Scientist: The target is a bacterial DNA polymerase beta domain protein region: MKREQIVQILRQYKHEVEKEHGISKMGIFGSVARNESTQASDIDVFVEMIKPDLFALAGIKNDLESKFKKSVDVVLYGKYTNNFLKQRIDRDALYV

The starting design is a 75-residue minibinder: SERDRRIVAIAEFALKQYRAQGYEGSDNPKDRRTFRKMERLHRRLLKKPSPKILLELLDAAKDRLEEDAEEEEQQ

In silico complex, binder last:
């Protein structure tokens, strides 16, 4: 699956669920965002929520794994996020 | 069962998220205390998966993350 396809699927998903889960930002990072992924690579997704909700985040992971038919690593992103993790995400981030 | 496996998986996902935010080794005792509570609840879930205990684990993490977000806004 190409990066642009992943971005389009993720954009549509965000639109469908963003009000239900209070999503303020969502995107990809890591090897997919750098266009360096392989078939074995996970899809790295970050999610910022107005109010953090780990149950909803687990549901998002499950939904995306179903849509992409591969492993998705979903990471909560916000002001509280560790600086090293935040910088790693921000370096590669492609927002939807 | 499938339900039991999902309960454990969500708890492990929550612990992974909390650890990724840097709270496990944080200088803030509230962060460390919350992490230890989540660990205790996770151990109970491994023995006997329970939706009640899972929700308690998730609520502990949610409350601490919301407090941290509020503190950041006040800076």
């Amino acid at each position: 699956m190409k990066r642009e396809q992943i971005v389009q699927i993720l954009r549509q998903y965000k639109h469908e669920v963003e009000k239900e889960h209070g999503i303020s930002k969502m995107g990809i990072f890591g090897s997919v965002a750098r266009n360096e992924s392989t078939q074995a690579s996970d899809i790295d997704v970050f999610v910022e929520m107005i109010k953090p909700d780990l149950f909803a985040l687990a549901g998002i992971k499950n939904d995306l794994e179903s849509k992409f038919k591969k492993s998705v690593d979903v990471v909560l992103y916000g002001k509280y996020t560790n600086n090293f993790l935040k910088q790693r995400i921000d370096r590669d981030a492609l927002y939807v | 069962s499938e339900r039991d496996r999902r309960i454990v998986a969500i708890a492990e996902f929550a612990l992974k998220q909390y650890r990724a935010q840097g709270y496990e080794g944080s200088d803030n005792p509230k962060d460390r205390r919350t992490f230890r509570k989540m660990e205790r609840l996770h151990r109970r879930l491994l023995k006997k998966p329970s939706p009640k205990i899972l929700l308690e684990l998730l609520d502990a993490a949610k409350d601490r993350l919301e407090e941290d977000a509020e503190e950041e806004e006040q800076q």

How does it sit?

Colleague: Every structure and outcome here comes from computation, with nothing measured at the bench. On binder helix 1, Phe13 rests against target Leu57, Ala58 and Lys61, Lys16 pairs with target Asp73, and Gln17 and Gln21 hydrogen-bond to the target's backbone. Helix 3 lies across target Pro52, Leu54, Phe55, Lys79 and Tyr80.

Scientist: The first step changes the binder's isoleucine 10 to valine, lysine 16 to isoleucine and lysine 62 to leucine. Ile10 grazes target Phe55 and Ala58, Lys16 makes that salt bridge, and Lys62 brushes target Pro52. Verdict?

Colleague: Predicted to be detrimental. No reliable pose emerges. Losing the salt bridge may matter, but the three effects can't be separated.

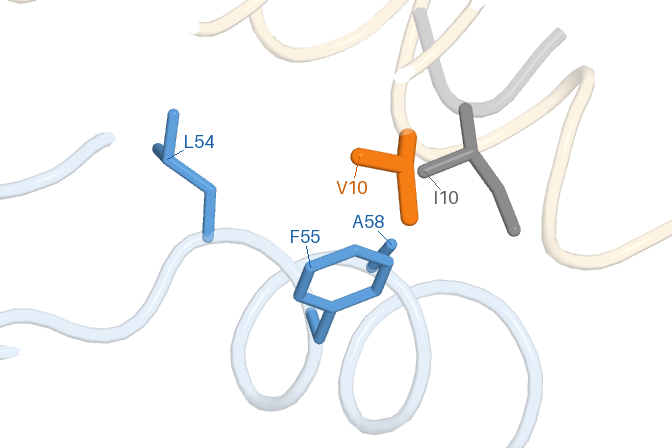
Isoleucine 10 to valine, with the old side chain gray, the new one orange, and target Leu54, Phe55 and Ala58 blue. In every panel, a dashed line is a polar contact in that particular model; a bond that most other predictions lack is treated as absent in the text.

Scientist: Binder Gln17 touches target Leu54 and Leu57 and hydrogen-bonds to the backbone of Val74 and Leu76. Is the glutamine 17 to alanine variant going to bind worse?

Colleague: Yes, worse in the prediction, and its placement is uncertain. Alanine lacks the amide that probably fastens helix 1 to that target strand.

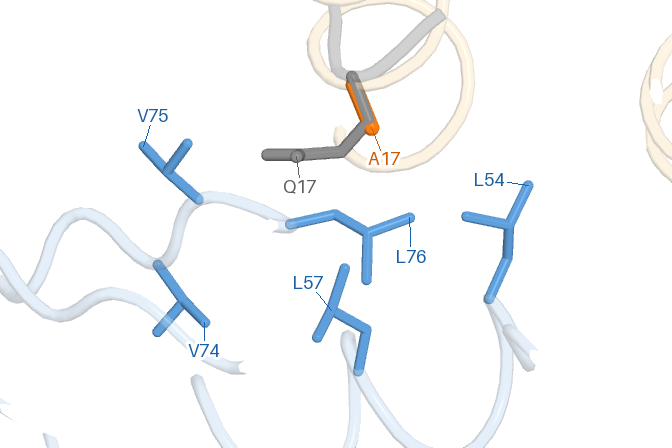
Glutamine 17 to alanine, beside target Leu54, Leu57, Val74 and Leu76.

Scientist: Binder Tyr18 has no lasting target contact. Could you help me understand how tyrosine 18 to alanine affects recognition?

Colleague: Predicted recognition improves, so this becomes the baseline. Ala18 has no lasting contact either, and binder Gln21 loses its packing and a hydrogen bond with target Thr81. The contacts don't explain the gain.

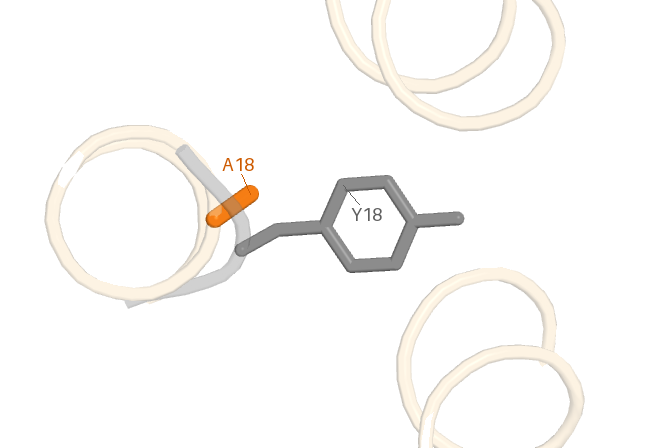
Tyrosine 18 to alanine, with no target residue near enough to draw.

Scientist: Binder Gln21 hydrogen-bonds to the backbone of target Leu76, while its own backbone bonds to target Asn82. Will glutamine 21 to asparagine let the binder engage more strongly?

Colleague: No, it is expected to engage far less strongly, and no dependable pose appears. Asparagine is one carbon shorter, so its amide may fall short of the strand.

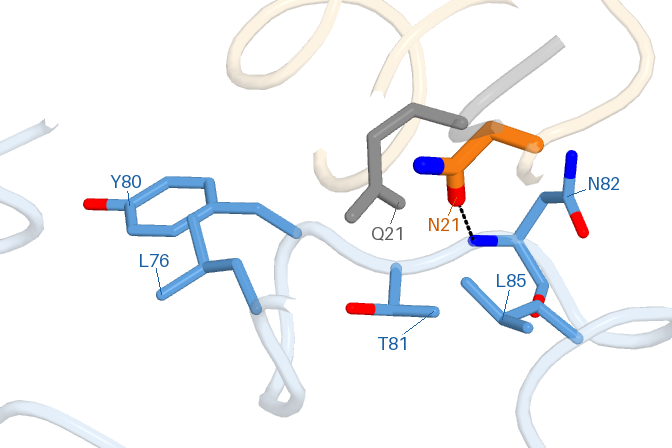
Glutamine 21 to asparagine, near target Leu76, Tyr80, Thr81 and Asn82.

Scientist: Binder Leu65 lies against target Pro52, Leu76 and Tyr80. Verdict on leucine 65 to isoleucine?

Colleague: Detrimental, as modelled. Ile65 keeps Pro52 and Tyr80 but loses Leu76, and binder Glu66 comes off Pro52. Branching closer to the backbone probably suits this surface less well.

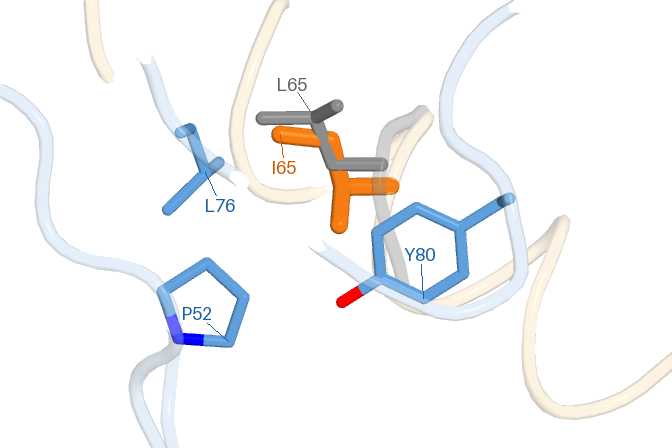
Leucine 65 to isoleucine, with target Pro52, Leu76 and Tyr80.

Scientist: Next come leucine 58 to valine, lysine 62 to leucine and aspartate 68 to alanine. Leu58 rests on target Phe55, Lys62 skims target Pro52, and Asp68 leans on target Tyr80. Is this variant going to bind worse?

Colleague: No, far better by prediction, and all three replacements join the baseline. Val58 meets target Leu54 and Phe55, Leu62 meets target Pro52 and Leu54, and Ala68 just brushes Tyr80. The binder's own Leu54 and Leu55 also reach target Phe55, although its Leu65 and Glu66 leave Pro52 and its Ala20 loses a backbone bond to target Asn82. A more nonpolar face plausibly suits this hydrophobic patch, but no single replacement can take the credit.

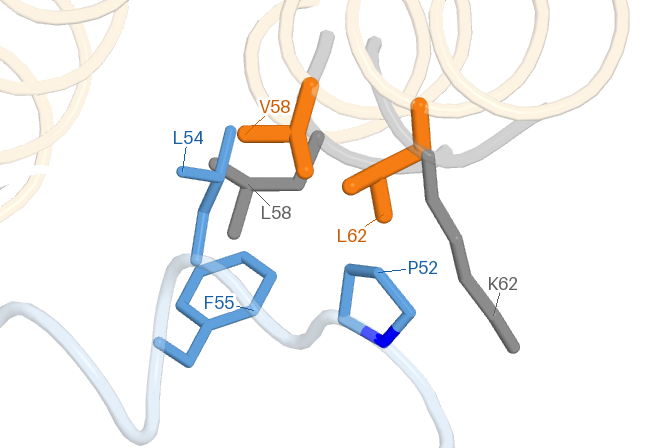
Leucine 58 to valine and lysine 62 to leucine, facing target Pro52, Leu54 and Phe55.

Scientist: Binder Phe13 sits among target Leu57, Ala58, Lys61 and Val74. I wonder what phenylalanine 13 to tyrosine does to recognition.

Colleague: Predicted recognition suffers greatly. Tyr13 keeps those neighbours and even adds a hydrogen bond to the backbone of Val74. Perhaps taking a hydroxyl out of water and into this mostly nonpolar site costs more than the bond repays.

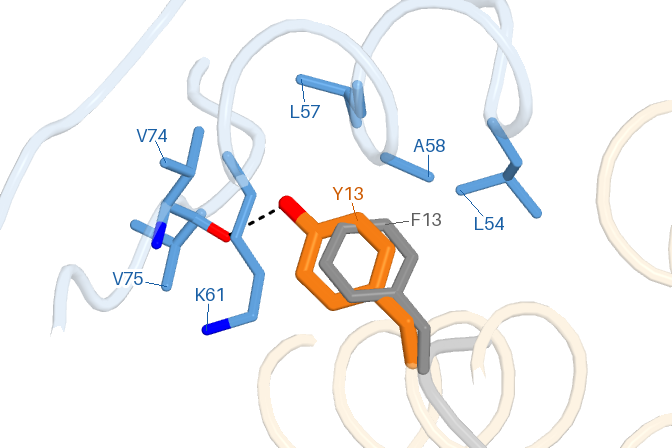
Phenylalanine 13 to tyrosine, among target Leu57, Ala58, Lys61 and Val74.

Scientist: Gly22, in a binder loop, grazes target Asn82. Will glycine 22 to glutamine strengthen engagement?

Colleague: No, computed engagement is about as strong, so the baseline keeps glycine. Binder Ala20 regains its backbone bond to Asn82, but Gln22 still only grazes that residue, suggesting a peripheral position.

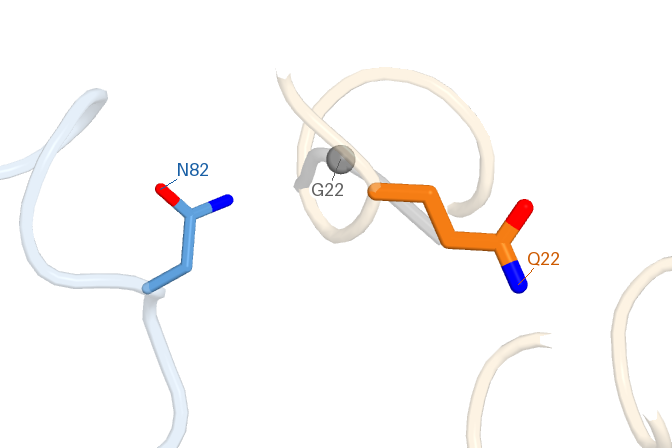
Glycine 22 to glutamine, next to target Asn82.

Scientist: Binder Ala68 hardly reaches target Tyr80. Verdict on alanine 68 to methionine?

Colleague: Strongly detrimental in the prediction. Met68 does settle against Tyr80, so the contacts don't account for it. Holding a long, flexible side chain still may cost more than it returns.

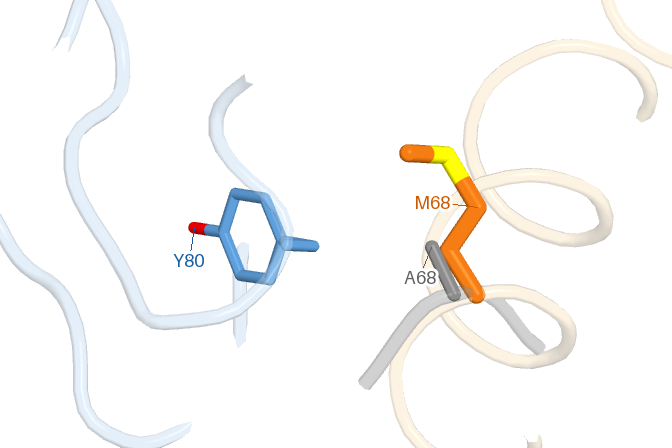
Alanine 68 to methionine, beside target Tyr80.

Scientist: Binder Gln21 now touches target Thr81, besides bonding to Leu76 and Asn82. Is the glutamine 21 to arginine variant going to bind worse?

Colleague: Yes, far worse, as modelled. Arg21 keeps both bonds and presses against target Leu76, Tyr80 and Leu85, while binder Gln17 loses target Leu54. A longer, charged side chain may sit poorly among these nonpolar groups and disturb helix 1.

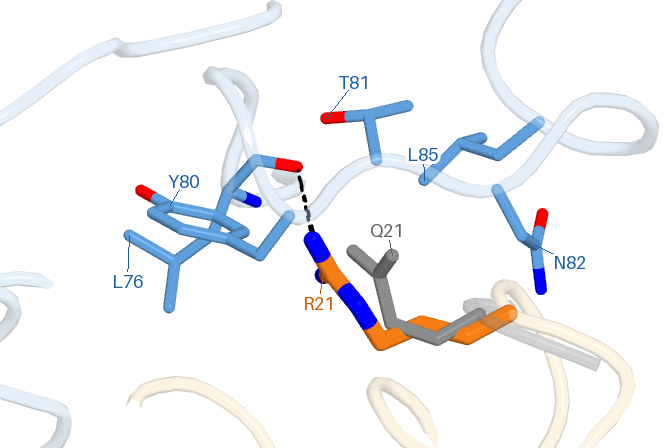
Glutamine 21 to arginine, with target Leu76, Tyr80, Asn82 and Leu85.

Scientist: This step combines alanine 61 to glutamate, leucine 62 to alanine and alanine 69 to valine. Ala61 skims target Leu54, Leu62 covers target Pro52 and Leu54, and Ala69 meets target Lys79 and Tyr80. How does recognition respond?

Colleague: It is predicted to suffer badly. Glu61 lies against target Leu54, Ala62 scarcely reaches Pro52, and Val69 keeps only Tyr80. Binder Leu65 regains Pro52, and binder Ala20 its bond to target Asn82. Adding charge to a hydrophobic patch while removing a leucine could be responsible, though neither is isolated.

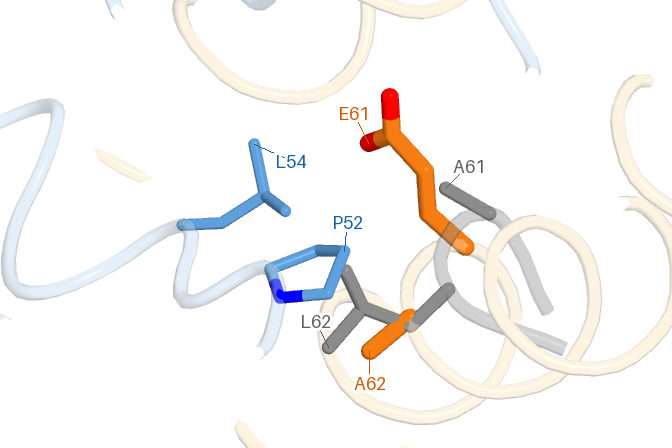
Leucine 62 to alanine and alanine 61 to glutamate, near target Pro52 and Leu54.

Scientist: Now take phenylalanine 13 to tryptophan, leucine 62 to valine and leucine 65 to isoleucine. Phe13 occupies its site by target Leu57, Leu62 covers target Pro52 and Leu54, and Leu65 touches target Tyr80. Will the binder engage more strongly?

Colleague: No, much less strongly by prediction, with no trustworthy pose. Isoleucine 65 was unfavorable alone on an earlier baseline, and tryptophan may be too bulky, but the blame can't be divided.

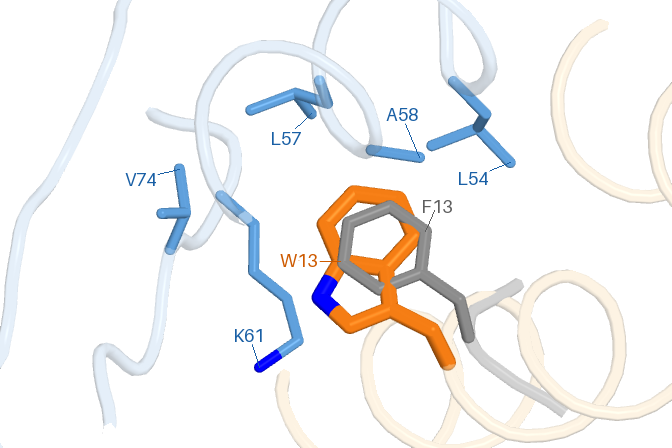
Phenylalanine 13 to tryptophan, among target Leu57, Ala58, Lys61 and Val74.

Scientist: Binder Ile10 rests on target Phe55, Phe13 is in that same site, and Lys16 pairs with target Asp73. Verdict on isoleucine 10 to alanine, phenylalanine 13 to leucine and lysine 16 to isoleucine?

Colleague: Predicted to be very detrimental, and the binder can't be placed with confidence. Like the first step, this shrinks residue 10 and removes the salt bridge, so either change may contribute.

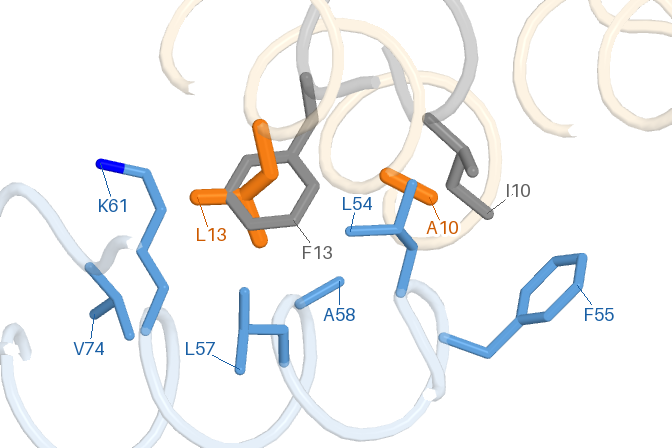
Phenylalanine 13 to leucine and isoleucine 10 to alanine, with target Phe55, Leu57, Ala58 and Val74.

Scientist: Back to binder Gln21, with its contacts to target Leu76, Thr81 and Asn82. Is the glutamine 21 to phenylalanine variant going to bind worse?

Colleague: Yes, it is expected to. Phe21 touches Leu76 and keeps the backbone bond to Asn82, but the hydrogen bond to Leu76 is gone. Taken with asparagine and arginine, this suggests the site prefers a neutral, polar group with glutamine's reach.

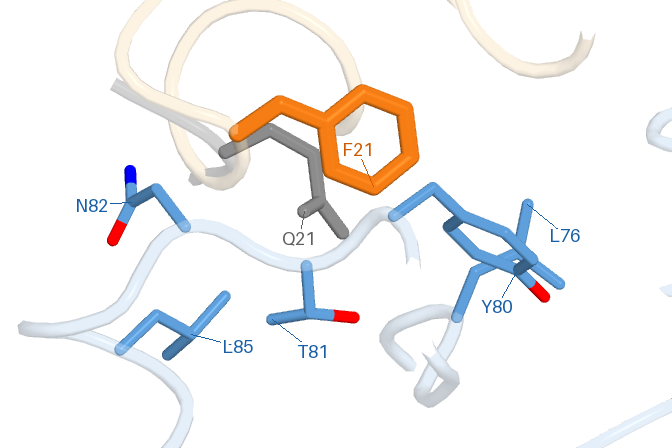
Glutamine 21 to phenylalanine, near target Leu76, Thr81 and Asn82.

Scientist: Help me understand phenylalanine 13 to leucine by itself, given that the ring touches target Leu57, Ala58, Lys61 and Val74.

Colleague: Predicted recognition looks essentially the same, and the baseline keeps phenylalanine. Leu13 holds only Leu57 and Ala58. Binder Gln17 trades target Leu54 for Val75, and binder Gln21 shifts its hydrogen bond from the backbone of target Leu76 to that of Asn82. A smaller hydrophobe seems sufficient, which casts suspicion on positions 10 and 16 in the earlier combination.

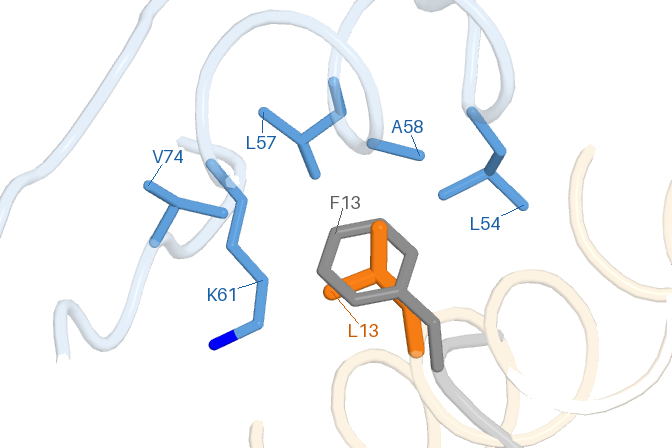
Phenylalanine 13 to leucine, beside target Leu57, Ala58, Lys61 and Val74.

Scientist: Binder Ala61 only brushes target Leu54. Will alanine 61 to phenylalanine let the binder engage more strongly?

Colleague: Yes, more strongly in the prediction, and it is carried forward. Phe61 lies against target Leu54 and Leu76. Binder Gln21 gains a hydrogen bond to target Thr81, while binder Leu62 gives up target Leu54. The ring probably fills nonpolar space that alanine leaves open.

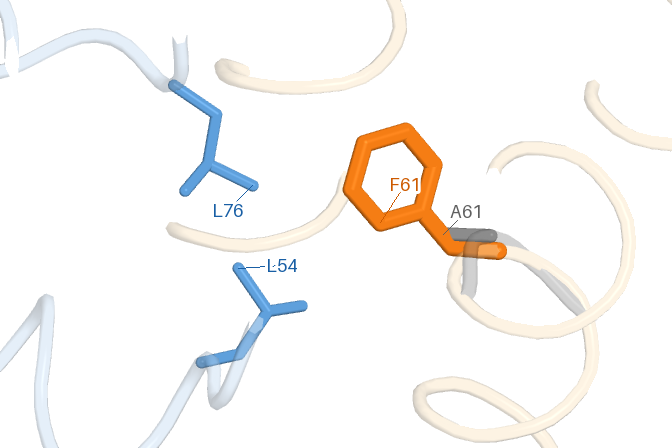
Alanine 61 to phenylalanine, with target Leu54 and Leu76.

Scientist: Which design is best overall?

Colleague: The one combining Ala18, Val58, Phe61, Leu62 and Ala68. It is predicted to bind far better than the start, with a confidently modelled interface. Its sequence is: SERDRRIVAIAEFALKQARAQGYEGSDNPKDRRTFRKMERLHRRLLKKPSPKILLELVDAFLDRLEEAAEEEEQQ

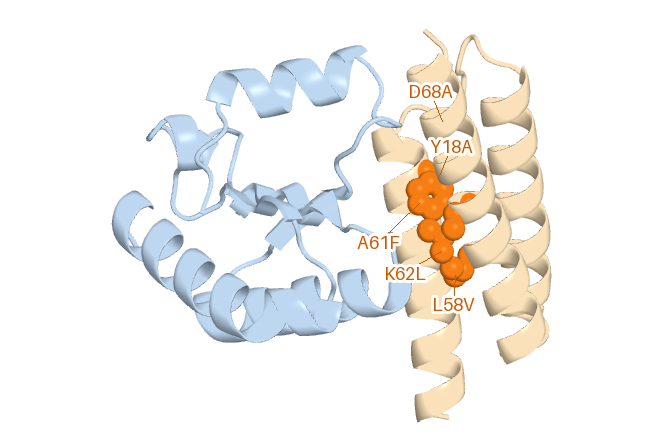
The whole final complex, with the target pale blue, the binder pale orange, and side chains that differ from the start as orange spheres.

Scientist: So what does this target want from a binder?

Colleague: On helix 1, the predictions favor glutamines at 17 and 21, bonding to the target backbone at Val74 and Leu76, and phenylalanine or leucine at 13. They also lean toward keeping Ile10 against target Phe55 and Lys16 paired with target Asp73, though that evidence comes from combined replacements.

On helix 3, they favor a hydrophobic face: Phe61 against target Leu54 and Leu76, Leu65 against target Tyr80 and, as a group, Val58 and Leu62 over target Pro52, Leu54 and Phe55 with a small Ala68. Away from the interface, they prefer alanine to tyrosine at 18.

They argue against tyrosine at binder position 13, alanine at 17, asparagine, arginine or phenylalanine at 21, isoleucine at 65, methionine at 68 and possibly a charge at 61. An extra contact alone doesn't guarantee better predicted binding.